Mutating a minibinder against a Rhodopseudomonas PilT domain protein

The binder covered a surface of the Rhodopseudomonas PilT domain protein made of helices and adjoining loops, where leucine, isoleucine and proline lay among acidic side chains. The binder, a 64-residue miniprotein, laid its first helix along this surface, while its second helix reached a loop at the edge.

Target sequence: MTTFVDTNIIGYLIDPEEEMHDWAKRAVEERRQHGPLVICDIVYSEFSVTMSDVRETNEIVTELALERLPFSDEVLFRAGQAFKAYKRRGGTKTNVLADHLIGAQAEVEGAPLLTNNARDYRSSFPNVTIIAPPPKQATA

Starting binder sequence: NEEAEMWVRLWKRWLLKVQREGARLTREALERGDYEEAERLARKYTRRAARIKAFIAEAEREAQ

A model of the two together, with the target as the first chain:
Amino acid sequence: MTTFVDTNIIGYLIDPEEEMHDWAKRAVEERRQHGPLVICDIVYSEFSVTMSDVRETNEIVTELALERLPFSDEVLFRAGQAFKAYKRRGGTKTNVLADHLIGAQAEVEGAPLLTNNARDYRSSFPNVTIIAPPPKQATA
Amino acid sequence: NEEAEMWVRLWKRWLLKVQREGARLTREALERGDYEEAERLARKYTRRAARIKAFIAEAEREAQ
Repeated sequence: MTTFVDTNIIGYLIDPEEEMHDWAKRAVEERRQHGPLVICDIVYSEFSVTMSDVRETNEIVTELALERLPFSDEVLFRAGQAFKAYKRRGGTKTNVLADHLIGAQAEVEGAPLLTNNARDYRSSFPNVTIIAPPPKQATA
Repeated sequence: NEEAEMWVRLWKRWLLKVQREGARLTREALERGDYEEAERLARKYTRRAARIKAFIAEAEREAQ
């Protein structure tokens, strides 16, 4: 079974100093036993912000054994509809958000999404299975 | 085993990135004459590198 991976997970995986590194590592190790880990072009683009060039970016994708899946027309249309609903709820952004595309692809493909922040997806994509770290305990 | 080797390669890549970043930031501070900042950066990045090296060493033992 395919698992889609969002941008922050890649950051956690490559940096052992990240607080969420151990959680992300265990999650990826578990999901890889069920099928491929897949990223979309928006995730590649967002993660590339901290890379020096295309070669370094591609090396990380290869080293993590991440597969790539382009957006279908169905995914693109669904992301547009998610943006429309976001605006109707009072959203202030003027463009389709990366989360709309990422969540739409997971929904259309019927696959779980590995993310650090379930809140980003829950409103627009309530039927997508989210794999996320447990919430932090509140401090007094 | 194969997954443990993957993590070791990734952490070694991260170590090089941290060392390069530390060298770059320290050089930039030196170029602007901010010697206190340069010293602080060198200590910070030495500590970061030491922690990452400890992760790598532990993982290499487990991969054997």

All structures and binding effects described here were computed, and none was measured in a laboratory. Each trial mutated the working design, meaning the best binder so far, and was judged against it.

Trial 1. E3Y, R9L and R13K changed three charged binder residues. E3 had formed a salt bridge with target R32, R9 with E63, and R13 with E59 and E63. The combination was predicted to be detrimental to binding and was dropped. The variant could not be placed reliably on the target. Lost charge pairing may have contributed, but no single mutation could be blamed.

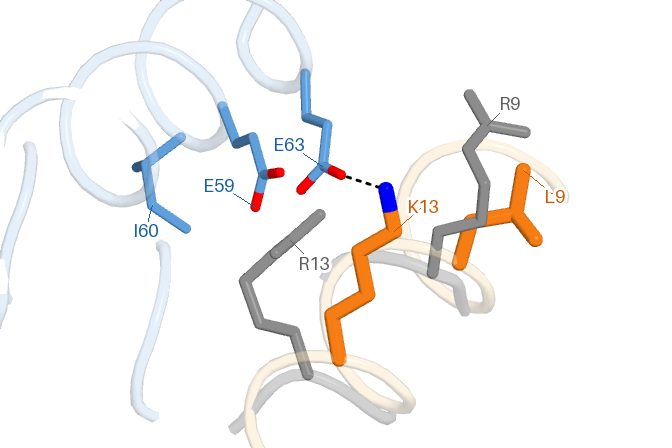
R13K and R9L beside target E59, I60 and E63, with old side chains gray, new ones orange and target residues blue. Dashes in these pictures mark polar contacts in a single prediction; the text goes by what most predictions agree on, which may be fewer bonds.

Trial 2. W14E, K17E and I52T were made together. Binder W14 had covered target I14, D15 and P16; K17 had bonded to E56 and the T50 backbone; I52 had touched P16 and E17. Predicted binding afterward was far weaker, and the set was discarded. No dependable binding position emerged. The new glutamates were plausibly repelled by target D15 and E56.

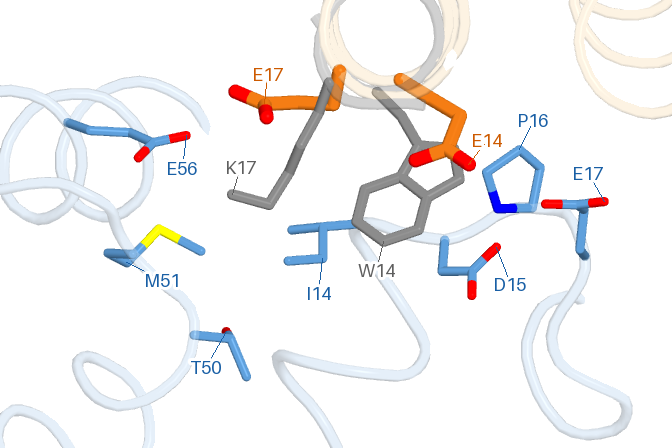
W14E and K17E, overlaid on the earlier design's pose, near target I14, D15, P16 and E56.

Trial 3. M6Q, W7F and K17L came next. Binder M6 had rested on target E63 and L64, W7 had touched L13 and K25 and hydrogen-bonded to E29, and K17 had paired with E56. With these in place, the target was predicted to be engaged far less well, so they were rejected. The binder's placement was uncertain. Phenylalanine and leucine could not reproduce the old polar bonds, although the cause remained unresolved.

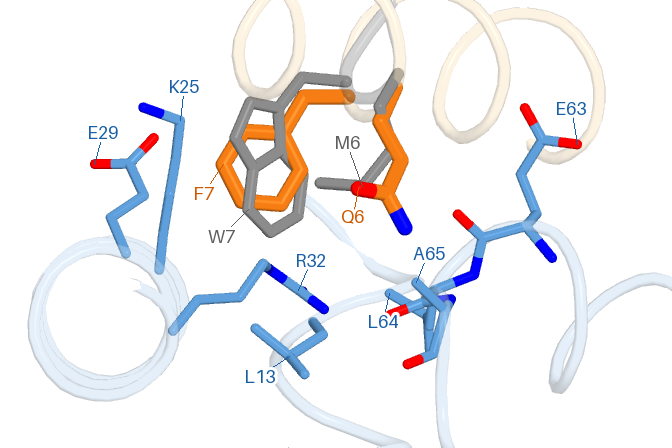
W7F and M6Q, overlaid on the earlier design's pose, near target L13, K25, E29, E63 and L64.

Trial 4. E21R reversed the charge of a first-helix binder residue that had no persistent contact with the target. If it were introduced, binding was expected to weaken, so glutamate stayed. The modelled complex became unreliable, a result the contacts did not explain.

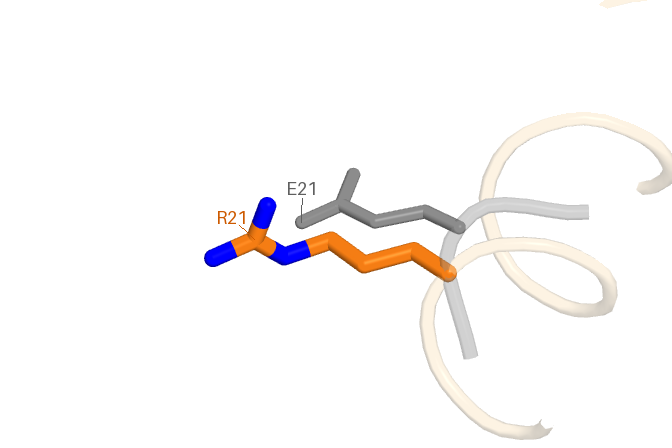
E21R, with no target residue near enough to be drawn.

Trial 5. W11I, R48N and I52Y involved both helices. Binder W11 had touched target P16, H21 and K25 and hydrogen-bonded to H21; R48 had paired with E17; I52 had touched P16 and E17. The set was predicted to be detrimental and was abandoned. No trustworthy arrangement was found. Losing a ring, a hydrogen bond donor and a charge together may have loosened the hold on the target loop.

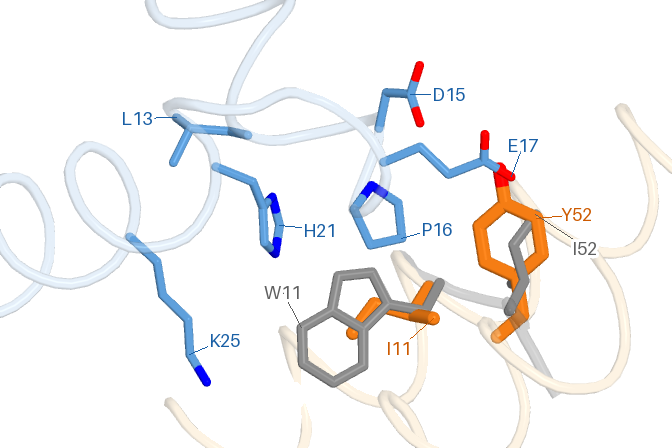
W11I and I52Y near target P16, E17, H21 and K25.

Trial 6. L10V, W11Y and Q19R were combined. Binder L10 had lain against target E63 and L64, W11 against P16, H21 and K25, and Q19 away from the interface. Predicted binding was far stronger, and this became the working design. V10 only grazed target L13, I14, E63 and L64, while Y11 touched P16 and H21 and kept the hydrogen bond to H21. R19 made no lasting contact. Smaller side chains may have let the helix seat better, but this trial could not apportion credit.

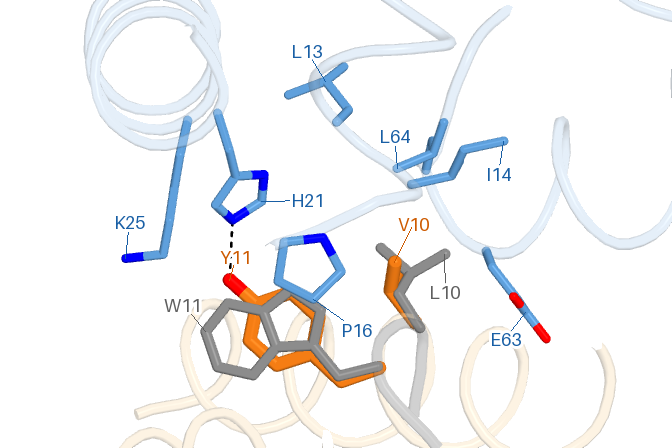
W11Y and L10V among target L13, I14, P16, H21, E63 and L64.

Trial 7. E3R and V10I replaced the binder glutamate that paired with target R32, close to the like-charged E29, and the valine that brushed I14 and L64. With both in place, the target was predicted to be engaged less well, and neither was kept. I10 pressed against I14 and L64, while R3 made no consistent contact. Either the lost salt bridge or the added bulk could have been responsible.

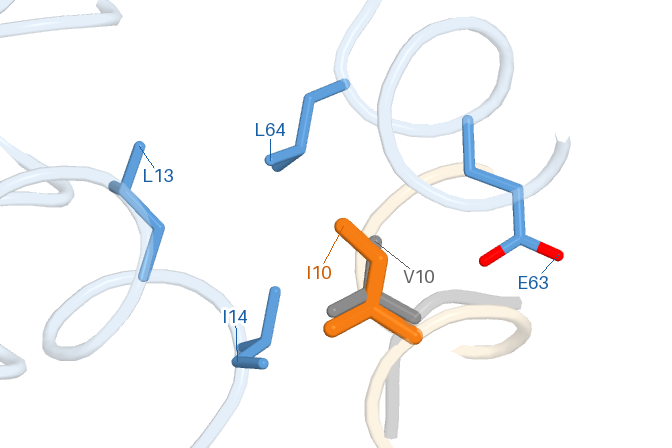
V10I near target L13, I14, E63 and L64.

Trial 8. Y11W restored tryptophan where the binder's tyrosine had touched target P16 and hydrogen-bonded to H21. With this reversal, binding was expected to weaken greatly, so tyrosine stayed. W11 touched P16, H21 and K25, but its hydrogen bond went to the backbone of target L13. The single change supported a real contribution from W11Y in trial 6. Tyrosine's smaller ring and hydroxyl probably suited the space beside H21 better.

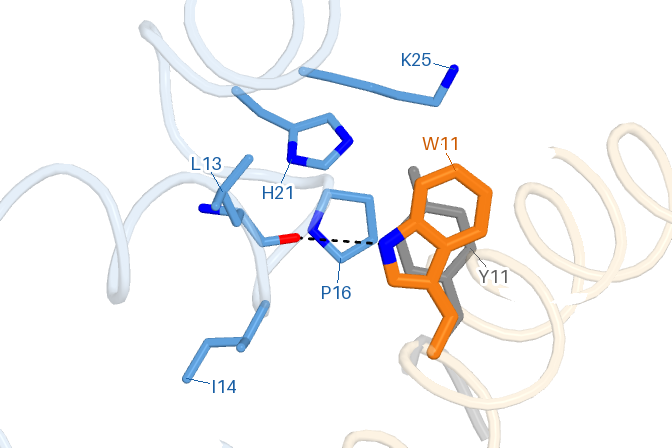
Y11W near target L13, P16, H21 and K25.

Trial 9. V10R put a long, charged side chain where the binder's valine had lightly met target L13, I14, E63 and L64. It was predicted to be highly detrimental and was rejected. R10 touched I14 and formed a salt bridge with E63, but binder R13 no longer lay against target E59, I60 and E63. Arginine seemingly crowded a largely nonpolar site and displaced its neighbour, outweighing the new charge pair.

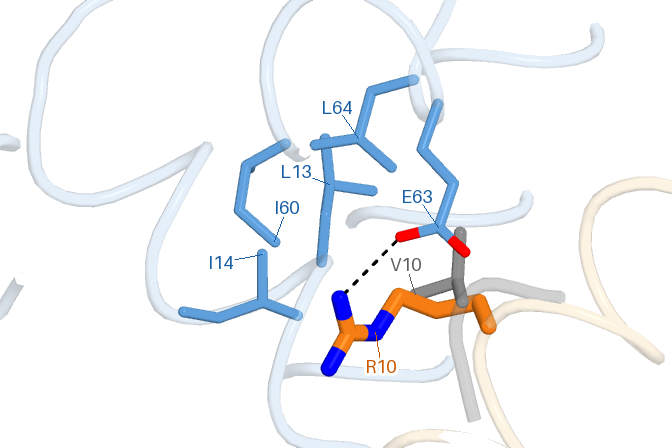
V10R near target I14, I60, E63 and L64.

Trial 10. W7E replaced the binder tryptophan that spanned target L13, H21, K25 and L64 and hydrogen-bonded to E29. Predicted binding was far weaker, and tryptophan was retained. The variant had no well-defined position on the target. Glutamate probably failed both by uncovering nonpolar surface and by bringing a negative charge near E29.

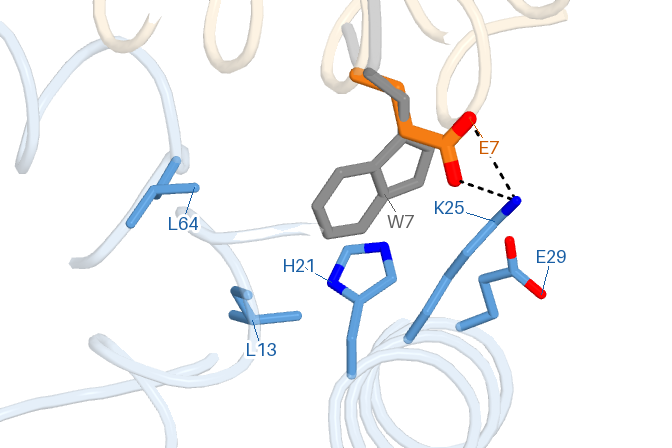
W7E near target L13, H21, K25, E29 and L64.

Trial 11. R13L replaced the binder arginine that lay across target E59, I60 and E63 and formed salt bridges with both glutamates. With leucine in place, the target was predicted to be engaged better, and the mutation joined the working design. Leucine touched the same residues, and binder R9 regained a salt bridge with E63 that had lapsed in trial 6. Covering I60 and the glutamates' carbon stems apparently mattered more here than pairing with their charges.

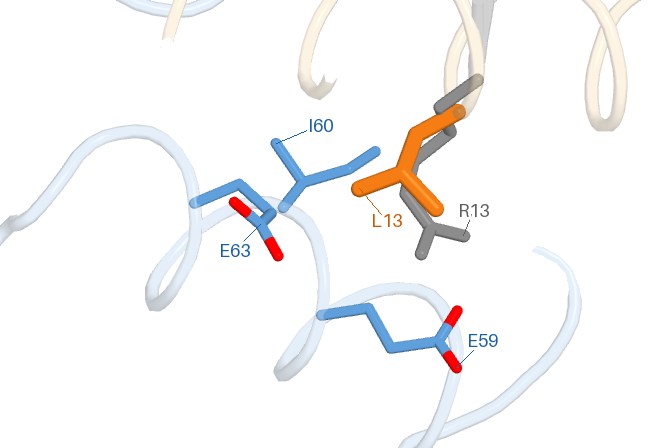
R13L against target E59, I60 and E63.

Trial 12. R20N replaced a binder arginine that had formed a salt bridge with target E56. If it were introduced, binding was expected to stay about the same, so the working design stood. N20 had no regular partner on the target. The bridge evidently added little, as is common for pairs exposed to water.

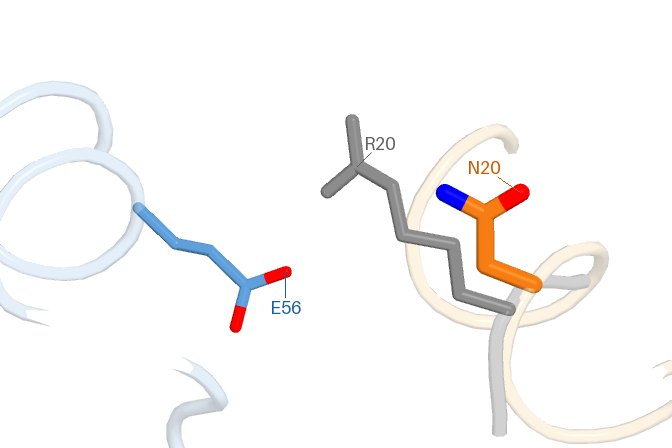
R20N near target E56.

Trial 13. V8A, W14T and R20S shortened three binder side chains. V8 had been outside the interface, W14 had touched target I14 and hydrogen-bonded to D15, and R20 had paired with E56. Together they were predicted to be roughly neutral and were not adopted. A8 and S20 stayed clear of the target, T14 hydrogen-bonded to the I14 backbone, and binder I52 gained contact with P16 and E17. These gains may have offset the missing ring.

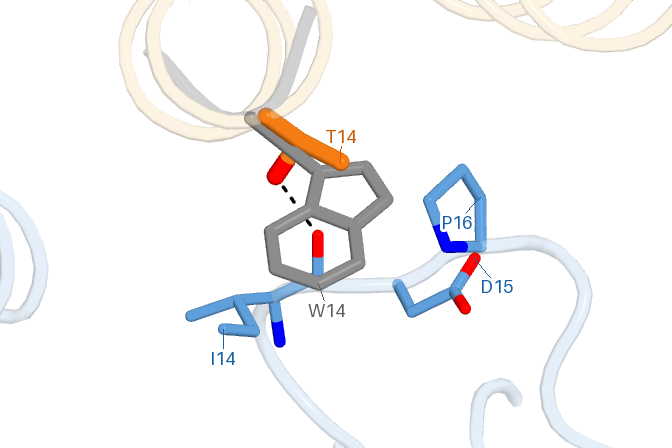
W14T near target I14, D15 and P16.

Trial 14. R9L, V10L and K17R altered the first helix. Binder R9 had paired with target E63, V10 had touched I14, E63 and L64, and K17 had touched M51 and E56 and hydrogen-bonded to the T50 backbone. Predicted binding was far weaker, and all three were dropped. L9 touched E63 without a salt bridge, L10 missed I14, and R17 paired with E56 but lost T50 and M51. Binder W7 and L13 also lost contacts, suggesting a shifted helix, perhaps from bulk at position 10.

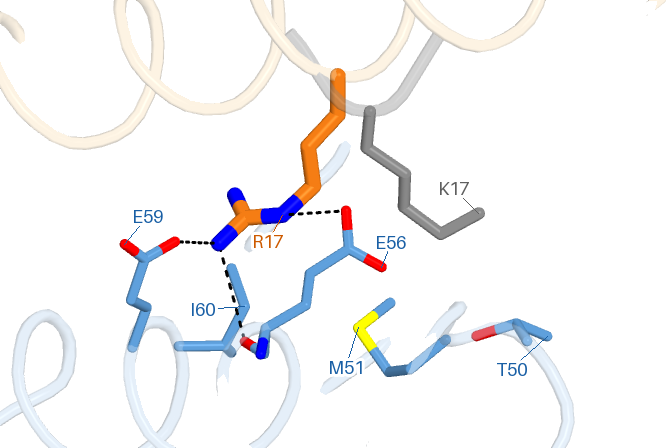
K17R near target T50, M51 and E56.

Trial 15. R9L, R51N and F55M changed binder residues that had, respectively, paired with target E63, paired with E17, and lain against P16 and E17. With these in place, the target was predicted to be engaged far less well, and the set was rejected. The binder's position became doubtful. Removing two positive charges facing an acidic surface was a plausible cause, though losing the ring may also have mattered.

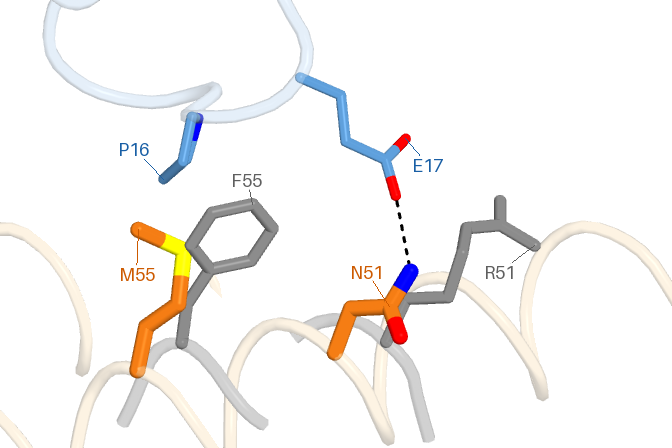
F55M and R51N near target P16 and E17.

Trial 16. M6F and K17V replaced the binder methionine that skimmed target R32 and E63 and the lysine that reached T50, M51 and E56. If both were introduced, binding was expected to improve, and they were carried forward. F6 lay against R32, E63 and L64, while V17 touched only E56. The ring may have filled its site more fully than methionine, but neither mutation was tested alone.

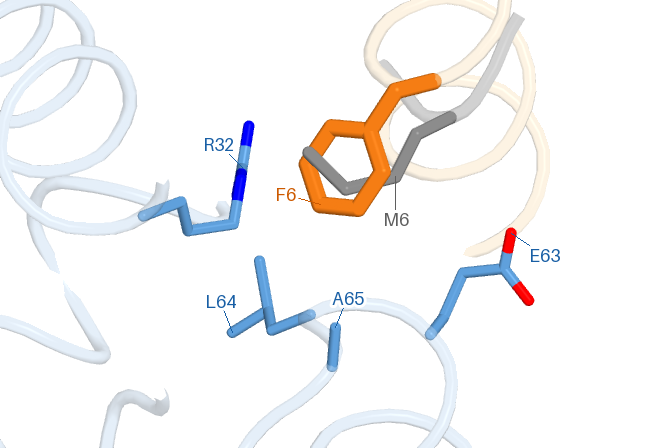
M6F against target R32, E63 and L64.

The best design overall carried M6F, L10V, W11Y, R13L, K17V and Q19R. It was predicted to bind far better than the starting binder, with a confidently modelled interface.

Final binder sequence: NEEAEFWVRVYKLWLLVVRREGARLTREALERGDYEEAERLARKYTRRAARIKAFIAEAEREAQ

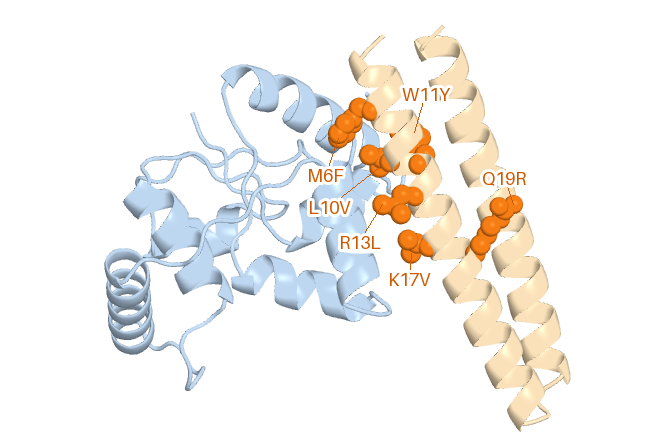
The final complex, with the target pale blue, the binder pale orange and side chains that differ from the start as orange spheres.

The predictions favored an interface carried by aromatic and nonpolar residues on the binder's first helix. They supported tryptophan at binder position 7, reaching target L13, K25 and E29; a small valine at 10, against I14 and L64; tyrosine at 11, bonded to H21; and leucine at 13, over I60. Phenylalanine at 6 and valine at 17 were favored as a pair.

Around this core, the predictions favored keeping binder E3 opposite target R32, R9 opposite E63, and R51 and F55 at the P16 and E17 loop, although these were changed only in combinations. Binder R20 appeared dispensable, and W14 could give way to threonine in one combination. The changes to avoid were glutamate at 7, tryptophan at 11, arginine at 10 or 21, and probably any added bulk at 10 or new acidic residues facing target D15 and E56. Despite the target's acidity, a close fit appeared more valuable than additional salt bridges.